# Substitutions in a minibinder against a bacterial cold-shock domain protein

The starting design is a helical minibinder of 74 residues, set against a bacterial protein containing a cold-shock domain (CSD). All structures here are predictions, and effects on binding are computed from them rather than measured.

Target: MTTGIVKFFNRTKNFGFITPDNGEKDVFVHGTNVIGESIADGDTVTFDVGEGRKGLEAKDVTKTGSAAVAAE

Starting binder: SRFARELNRLFDELDEEAAFAVFRLWTNIAEDYEAIYARIMAESNLSESQRRIITRIYRLIVRDYLERERRRNQ

Folding the sequences together gives this model.
């Protein structure tokens, strides 16, 4: 389980990228891997990293906070 | 953020194949992103409008990457 911030999420294409809190590179997320509430730009999330069709992608992505809390 | 809003606007205009190409570029941004971009632009199946959109997204992604690299190397 990893935590991060949704860098960008496009609802029309149903995908985006998460910037992990641990300094690792941005990770692809498909909306079908989001559990529960939908995610949006700047949301905080928890997720696991797994193998996807084109490399690593986020799995079991769960929103933990909204965009308004991203930075001090 | 302005970055995310502009990217969303641009991605809304891409077809699925073009969006997938940009996803591949973004995933591999730390590698030879110029070569990846050139390979995408060489594709015969992309319309001129799709190519222009990809170029705008590429510039945003690369600028963001280089800014983060600059801060990390200071």
């Amino acid at each position: 389980m990893t935590t991060g911030i949704v860098k960008f999420f496009n609802r029309t294409k149903n995908f985006g990228f998460i910037t992990p809190d641990n300094g690792e590179k941005d990770v692809f997320v498909h909306g079908t891997n989001v559990i529960g509430e939908s995610i949006a730009d700047g949301d905080t999330v928890t997720f696991d990293v797994g193998e996807g069709r084109k490399g690593l992608e986020a799995k079991d992505v769960t929103k933990t906070g909204s965009a308004a809390v991203a930075a001090e | 953020s302005r970055f995310a809003r502009e990217l969303n606007r641009l991605f809304d205009e891409l077809d699925e194949e073009a969006a997938f190409a940009v996803f591949r570029l973004w995933t591999n941004i730390a590698e030879d992103y110029e070569a990846i971009y050139a390979r995408i632009m060489a594709e015969s199946n992309l319309s001129e409008s799709q190519r222009r959109i990809i170029t705008r997204i590429y510039r945003l992604i690369v600028r963001d990457y280089l800014e983060r690299e600059r801060r990390r190397n200071q």

Binder helices 1 and 2 cover an aromatic patch formed by target F8, F15, F17 and F28, using L7, F11, F23 and W26. Binder N8 hydrogen-bonds to target N10, D41 and the backbone of target F9. From helix 4, binder D64 and R68 form salt bridges with target K7 and D26, respectively.

Each candidate is built on and compared with the template, the best design so far. Residues belong to the binder unless labelled as the target's.

## N to W at position 8, R to K at position 68

This candidate ranks worse than the starting design. Tryptophan cannot reproduce the amide hydrogen bonds of N8, while lysine keeps the charge that faces target D26. The candidate cannot be placed reliably, so its contacts are unknown.

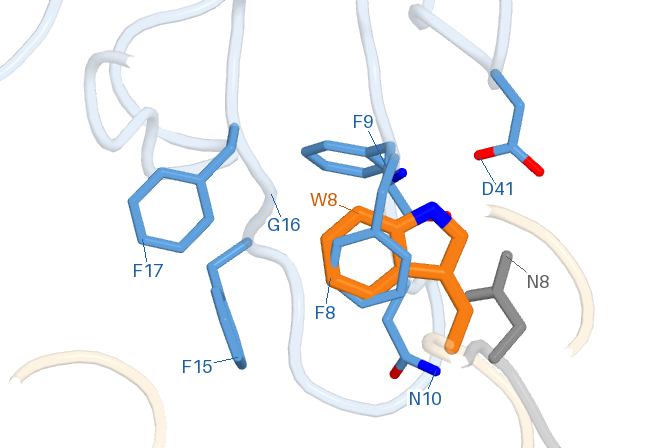
N (gray) to W (orange) at position 8, overlaid on the template's pose near target F9, N10 and D41 (blue). Throughout, dashed lines are the polar contacts of just the one model drawn; the text goes by what most predictions agree on, which may be fewer bonds.

## W to R at position 26, R to E at position 68

Predicted affinity decreases sharply. The substitutions remove the ring lying against target F8 and F17 and reverse the charge paired with target D26. Either could hurt, but there is no dependable model of the complex to inspect.

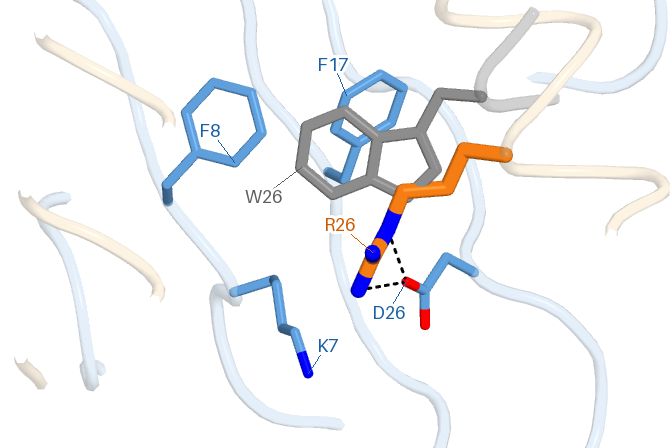
W to R at position 26, with target K7, F8, F17 and D26.

## A to H at position 4, D to S at position 15, W to L at position 26

The candidate scores far below the template, and its placement is again uncertain. Leucine lacks the ring of W26 and its hydrogen-bond donor for target D26, a plausible cost. Histidine also adds bulk beside target D41, whereas D15 has little contact to lose.

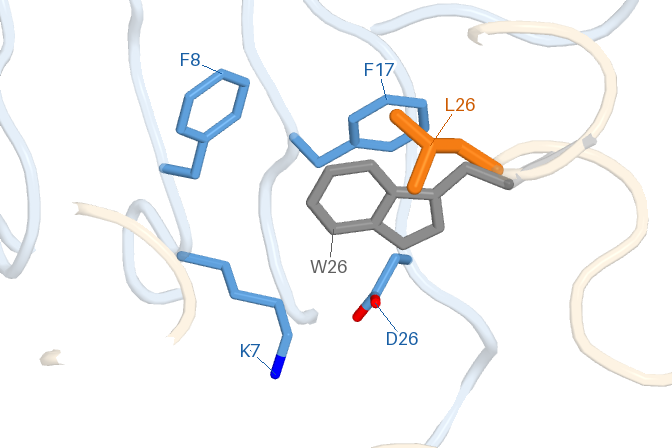
W to L at position 26, overlaid on the template's pose near target F8, F17 and D26.

## A to T at position 19, F to I at position 23, T to R at position 27

These helix 2 substitutions rank far better, and all enter the template. Where T27 only grazes the surface, R27 lies against target F17, F28 and K54 and hydrogen-bonds to the backbone of target G55 and L56. Its own backbone bonds to target K25.

T19 adds a hydrogen bond to target K13. I23 keeps target F28 but trades target F17 and K54 for target F15. The smaller isoleucine may leave room for arginine, though the contributions cannot be separated.

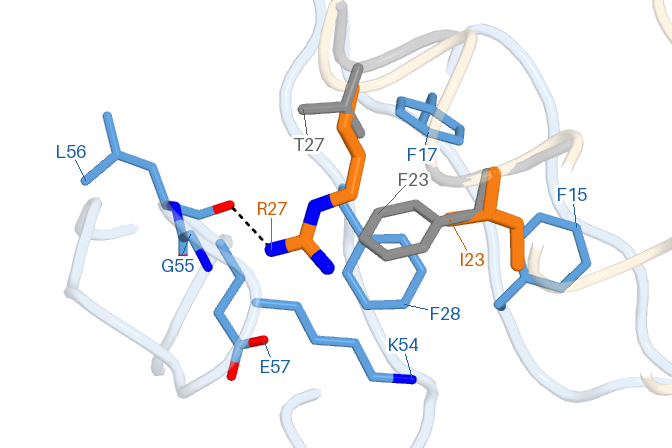
T to R at position 27 and F to I at position 23, with target F15, F17, F28, G55 and L56.

## D to E at position 64, R to H at position 72

This pair scores below the new template. E64 keeps the salt bridge to target K7, and H72 loses a marginal contact. Despite new bonds elsewhere, N8, W26 and R27 each lose a hydrogen bond, suggesting that changes in helix 4 unsettle the main interface.

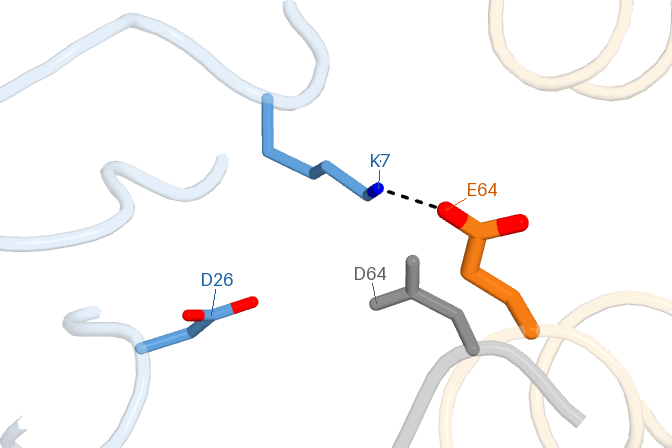
D to E at position 64, with target K7 and D26.

## A to K at position 4, F to T at position 11

Predicted affinity decreases. K4 touches target D41, as alanine does, without forming a salt bridge. T11 gains a hydrogen bond to target N10 but no longer reaches target F15, and N8 loses its bond to target F9. The new polar contact probably fails to repay those losses.

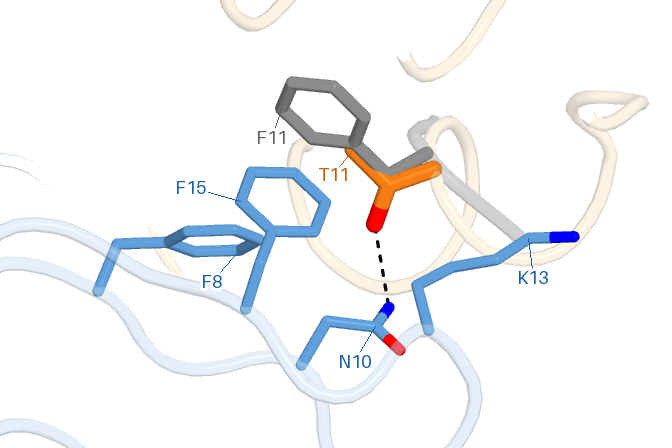
F to T at position 11, with target F8, N10 and F15.

## E to D at position 16, R to F at position 27

The candidate ranks far worse. Position 16 hardly meets the target in either form, which points to position 27. Phenylalanine rests against target F28, G55 and L56, but cannot donate arginine's hydrogen bonds, and it loses contact with target F17 and K54.

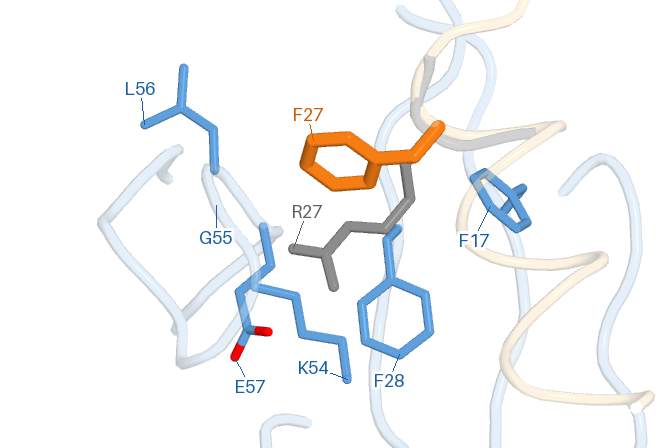
R to F at position 27, with target F17, F28, G55 and L56.

## L to I at position 7, D to N at position 12

This candidate scores above the template and replaces it. Both helix 1 positions keep their roles: I7 touches target F8, and N12 hydrogen-bonds to target N10. Target F8 now meets A4 instead of N8, hinting at a small shift of the helix, but the contacts do not clearly explain the gain.

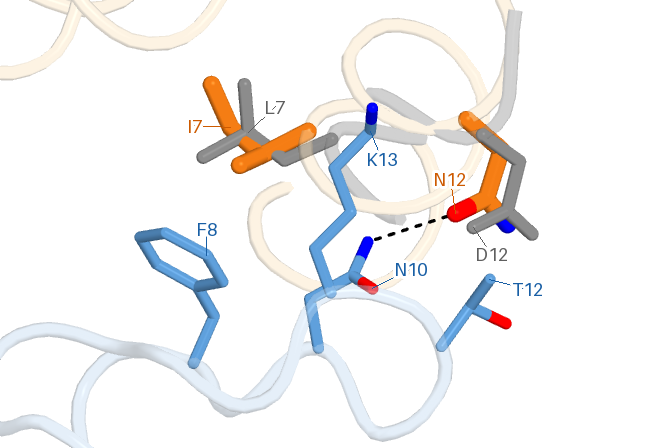
L to I at position 7 and D to N at position 12, with target F8 and N10.

## S to A at position 1, I to M at position 7, N to D at position 12

The combination ranks worse. M7 and D12 keep the same target partners, and A1 loses only a faint contact. N8 touches target F8 again, so the preceding shift may be undone, although the cause remains unclear.

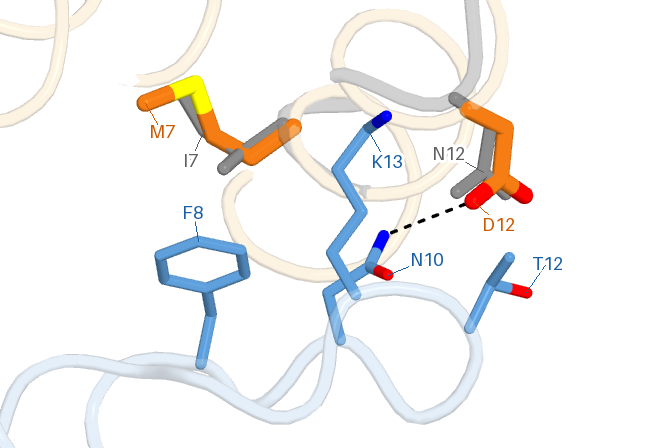
I to M at position 7 and N to D at position 12, with target F8 and N10.

## F to D at position 20, W to Y at position 26

Predicted affinity increases, and both substitutions carry forward. Like tryptophan, tyrosine offers a ring to target F8 and F17 and a hydrogen bond to target D26, now leaning on that aspartate instead of target K7. D20 replaces an unengaged hydrophobic ring with a negative charge near target K54, which may also help.

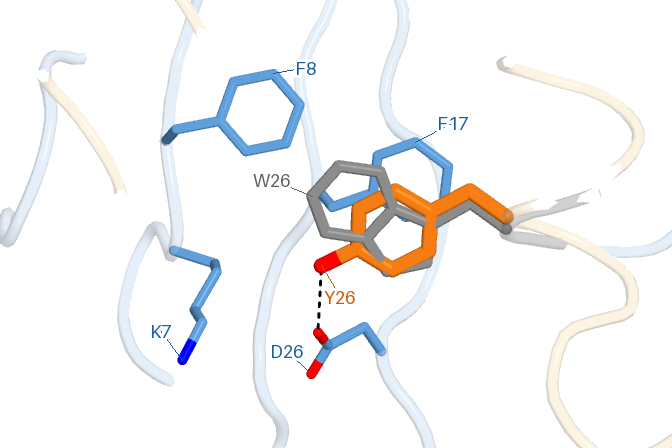
W to Y at position 26, with target K7, F8, F17 and D26.

## S to T at position 1, I to R at position 7, Y to Q at position 26

This candidate scores far below the template. R7 gains a salt bridge to target D41, but Q26 retains only target F17, and F3 and A4 lose their packing. T1 makes no lasting contact. The lost packing and the missing bond to target D26 probably outweigh the new charge pair.

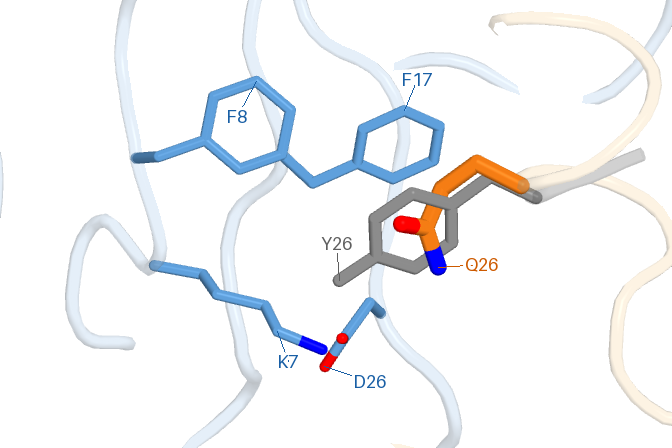
Y to Q at position 26, with target F8, F17 and D26.

## F to W at position 11, R to P at position 68

A large decrease in predicted affinity follows. W11 still covers target F8 and F15, though N8 loses its bond to the backbone of target N10. P68 gives up the salt bridge to target D26 and, lacking a backbone NH, may distort helix 4.

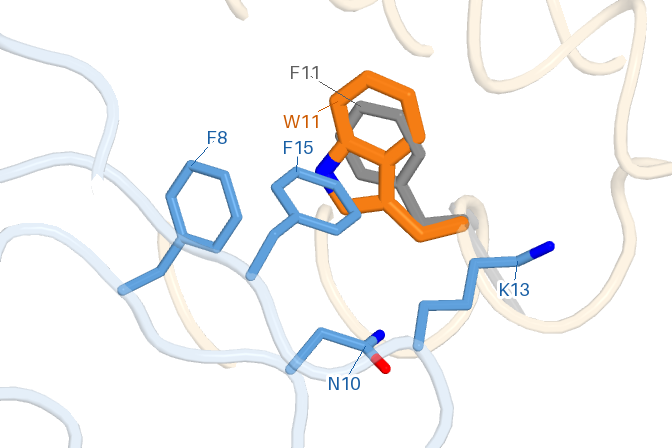
F to W at position 11, with target F8, N10 and F15.

## F to Q at position 3, N to E at position 28

The pair ranks worse. Position 28 only brushes target K25 before and after. The likelier cost is at position 3, where phenylalanine lies against the long side chain of target K7 and glutamine scarcely reaches it.

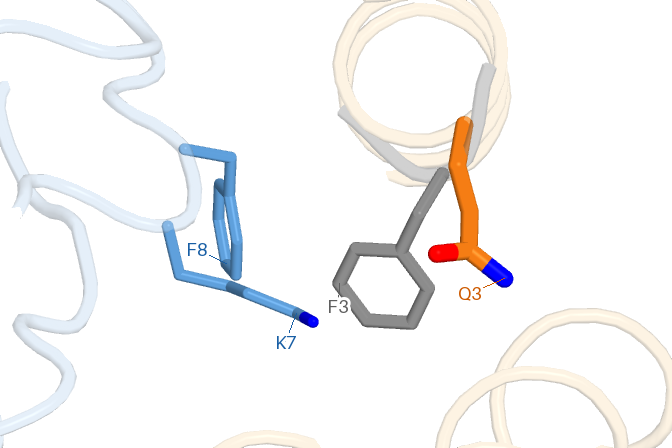
F to Q at position 3, with target K7 and F8.

## T to W at position 19, R to L at position 27

The candidate scores below the template. L27 preserves arginine's packing but loses the bonds to target G55 and L56, along with the salt bridge this template makes to target E57. W19 exchanges a hydrogen bond to target K13 for wider packing. Added hydrophobic contact apparently cannot replace these polar links.

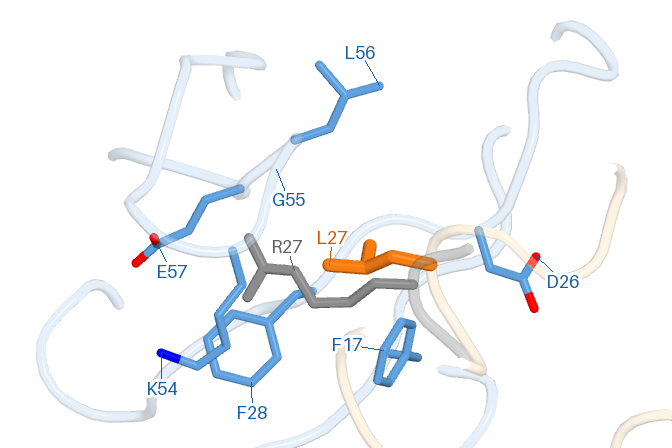
R to L at position 27, with target F28, G55, L56 and E57.

## N to H at position 8, N to H at position 12, R to V at position 27

Predicted affinity decreases. H8 still bonds to target D41, but the two histidines lose the asparagines' hydrogen bonds to target F9 and N10. V27 touches target F17 and F28 without reaching target G55, L56 or E57. Losses on either helix could be responsible.

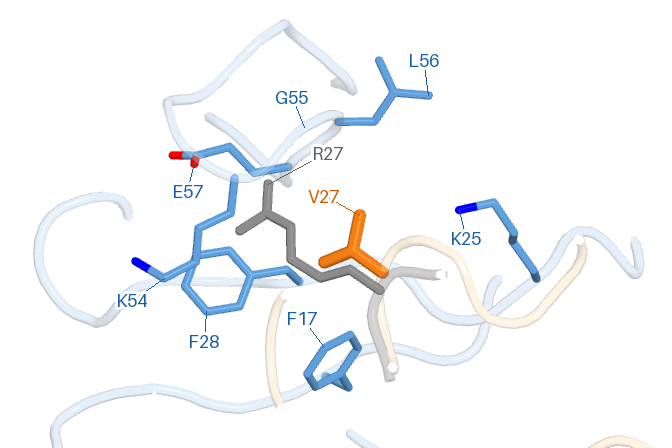
R to V at position 27, with target F17, F28, G55 and E57.

## A to G at position 30, E to G at position 31, L to F at position 46

This candidate ranks about level with the template, which is retained. All three are loop positions with little or no target contact. R27 loses its salt bridge to target E57, suggesting that this link matters less than its bonds to the target backbone.

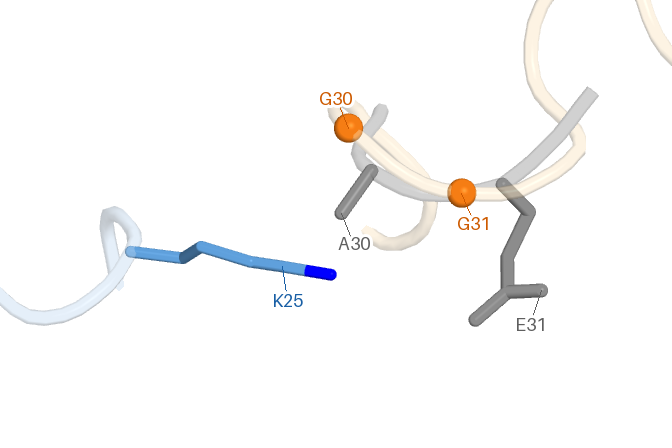
A to G at position 30 and E to G at position 31, with target K25.

## A to S at position 4, T to S at position 19, I to Y at position 23

The candidate ranks far worse. S4 adds a hydrogen bond to target D41, but S19 loses its hold on target K13 and F15, and Y23 loses target F28. N8 and R27 also each lose a bond to the target backbone, perhaps because the bulkier tyrosine alters the fit.

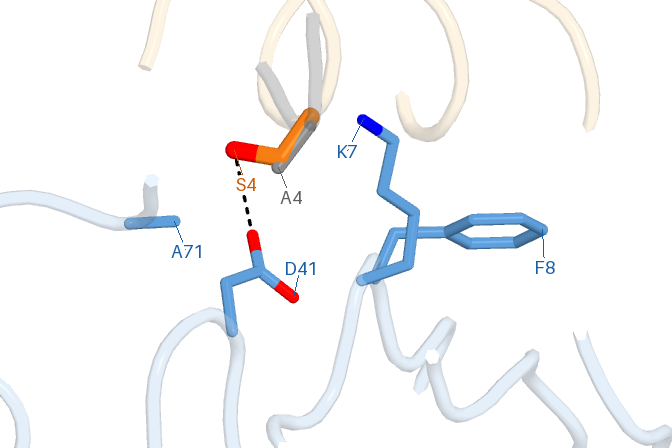
A to S at position 4, with target F8 and D41.

## The final design

The best design scores far above the start, with a confidently predicted interface. It carries I7, N12, T19, D20, I23, Y26 and R27.

Final binder: SRFAREINRLFNELDEEATDAVIRLYRNIAEDYEAIYARIMAESNLSESQRRIITRIYRLIVRDYLERERRRNQ

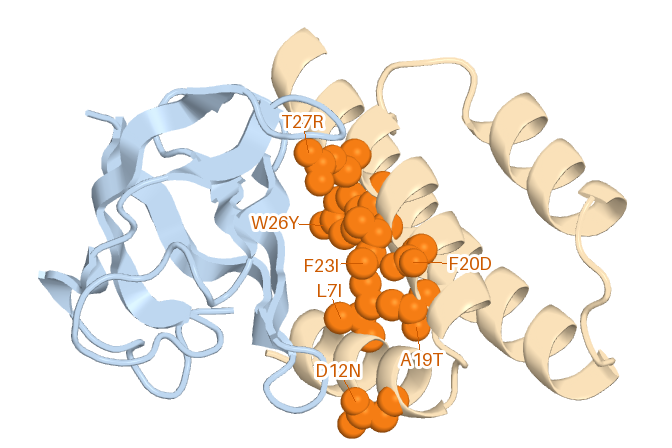
The final complex, with the target pale blue, the binder pale orange and substituted side chains as orange spheres.

## What this target wants from a binder

The predictions favor hydrophobic cover over target F8, F15, F17 and F28, supplied by I7, F11 and I23 and by two side chains that both pack and hydrogen-bond. Position 26 suits an aromatic donor, tyrosine or tryptophan, facing target D26. Position 27 suits arginine, long enough to cross the patch and reach the backbone of target G55 and L56.

Around this core, the models favor asparagines at positions 8 and 12 beside target N10, threonine at 19 beside target K13, and phenylalanine at 3 against target K7. D64 and R68 complement the charges of target K7 and D26.

They disfavor nonaromatic residues at 26, purely hydrophobic ones at 27, rings at 8 or 23, and proline or a negative charge at 68. Because the substitutions come in groups, each of these preferences is an inference.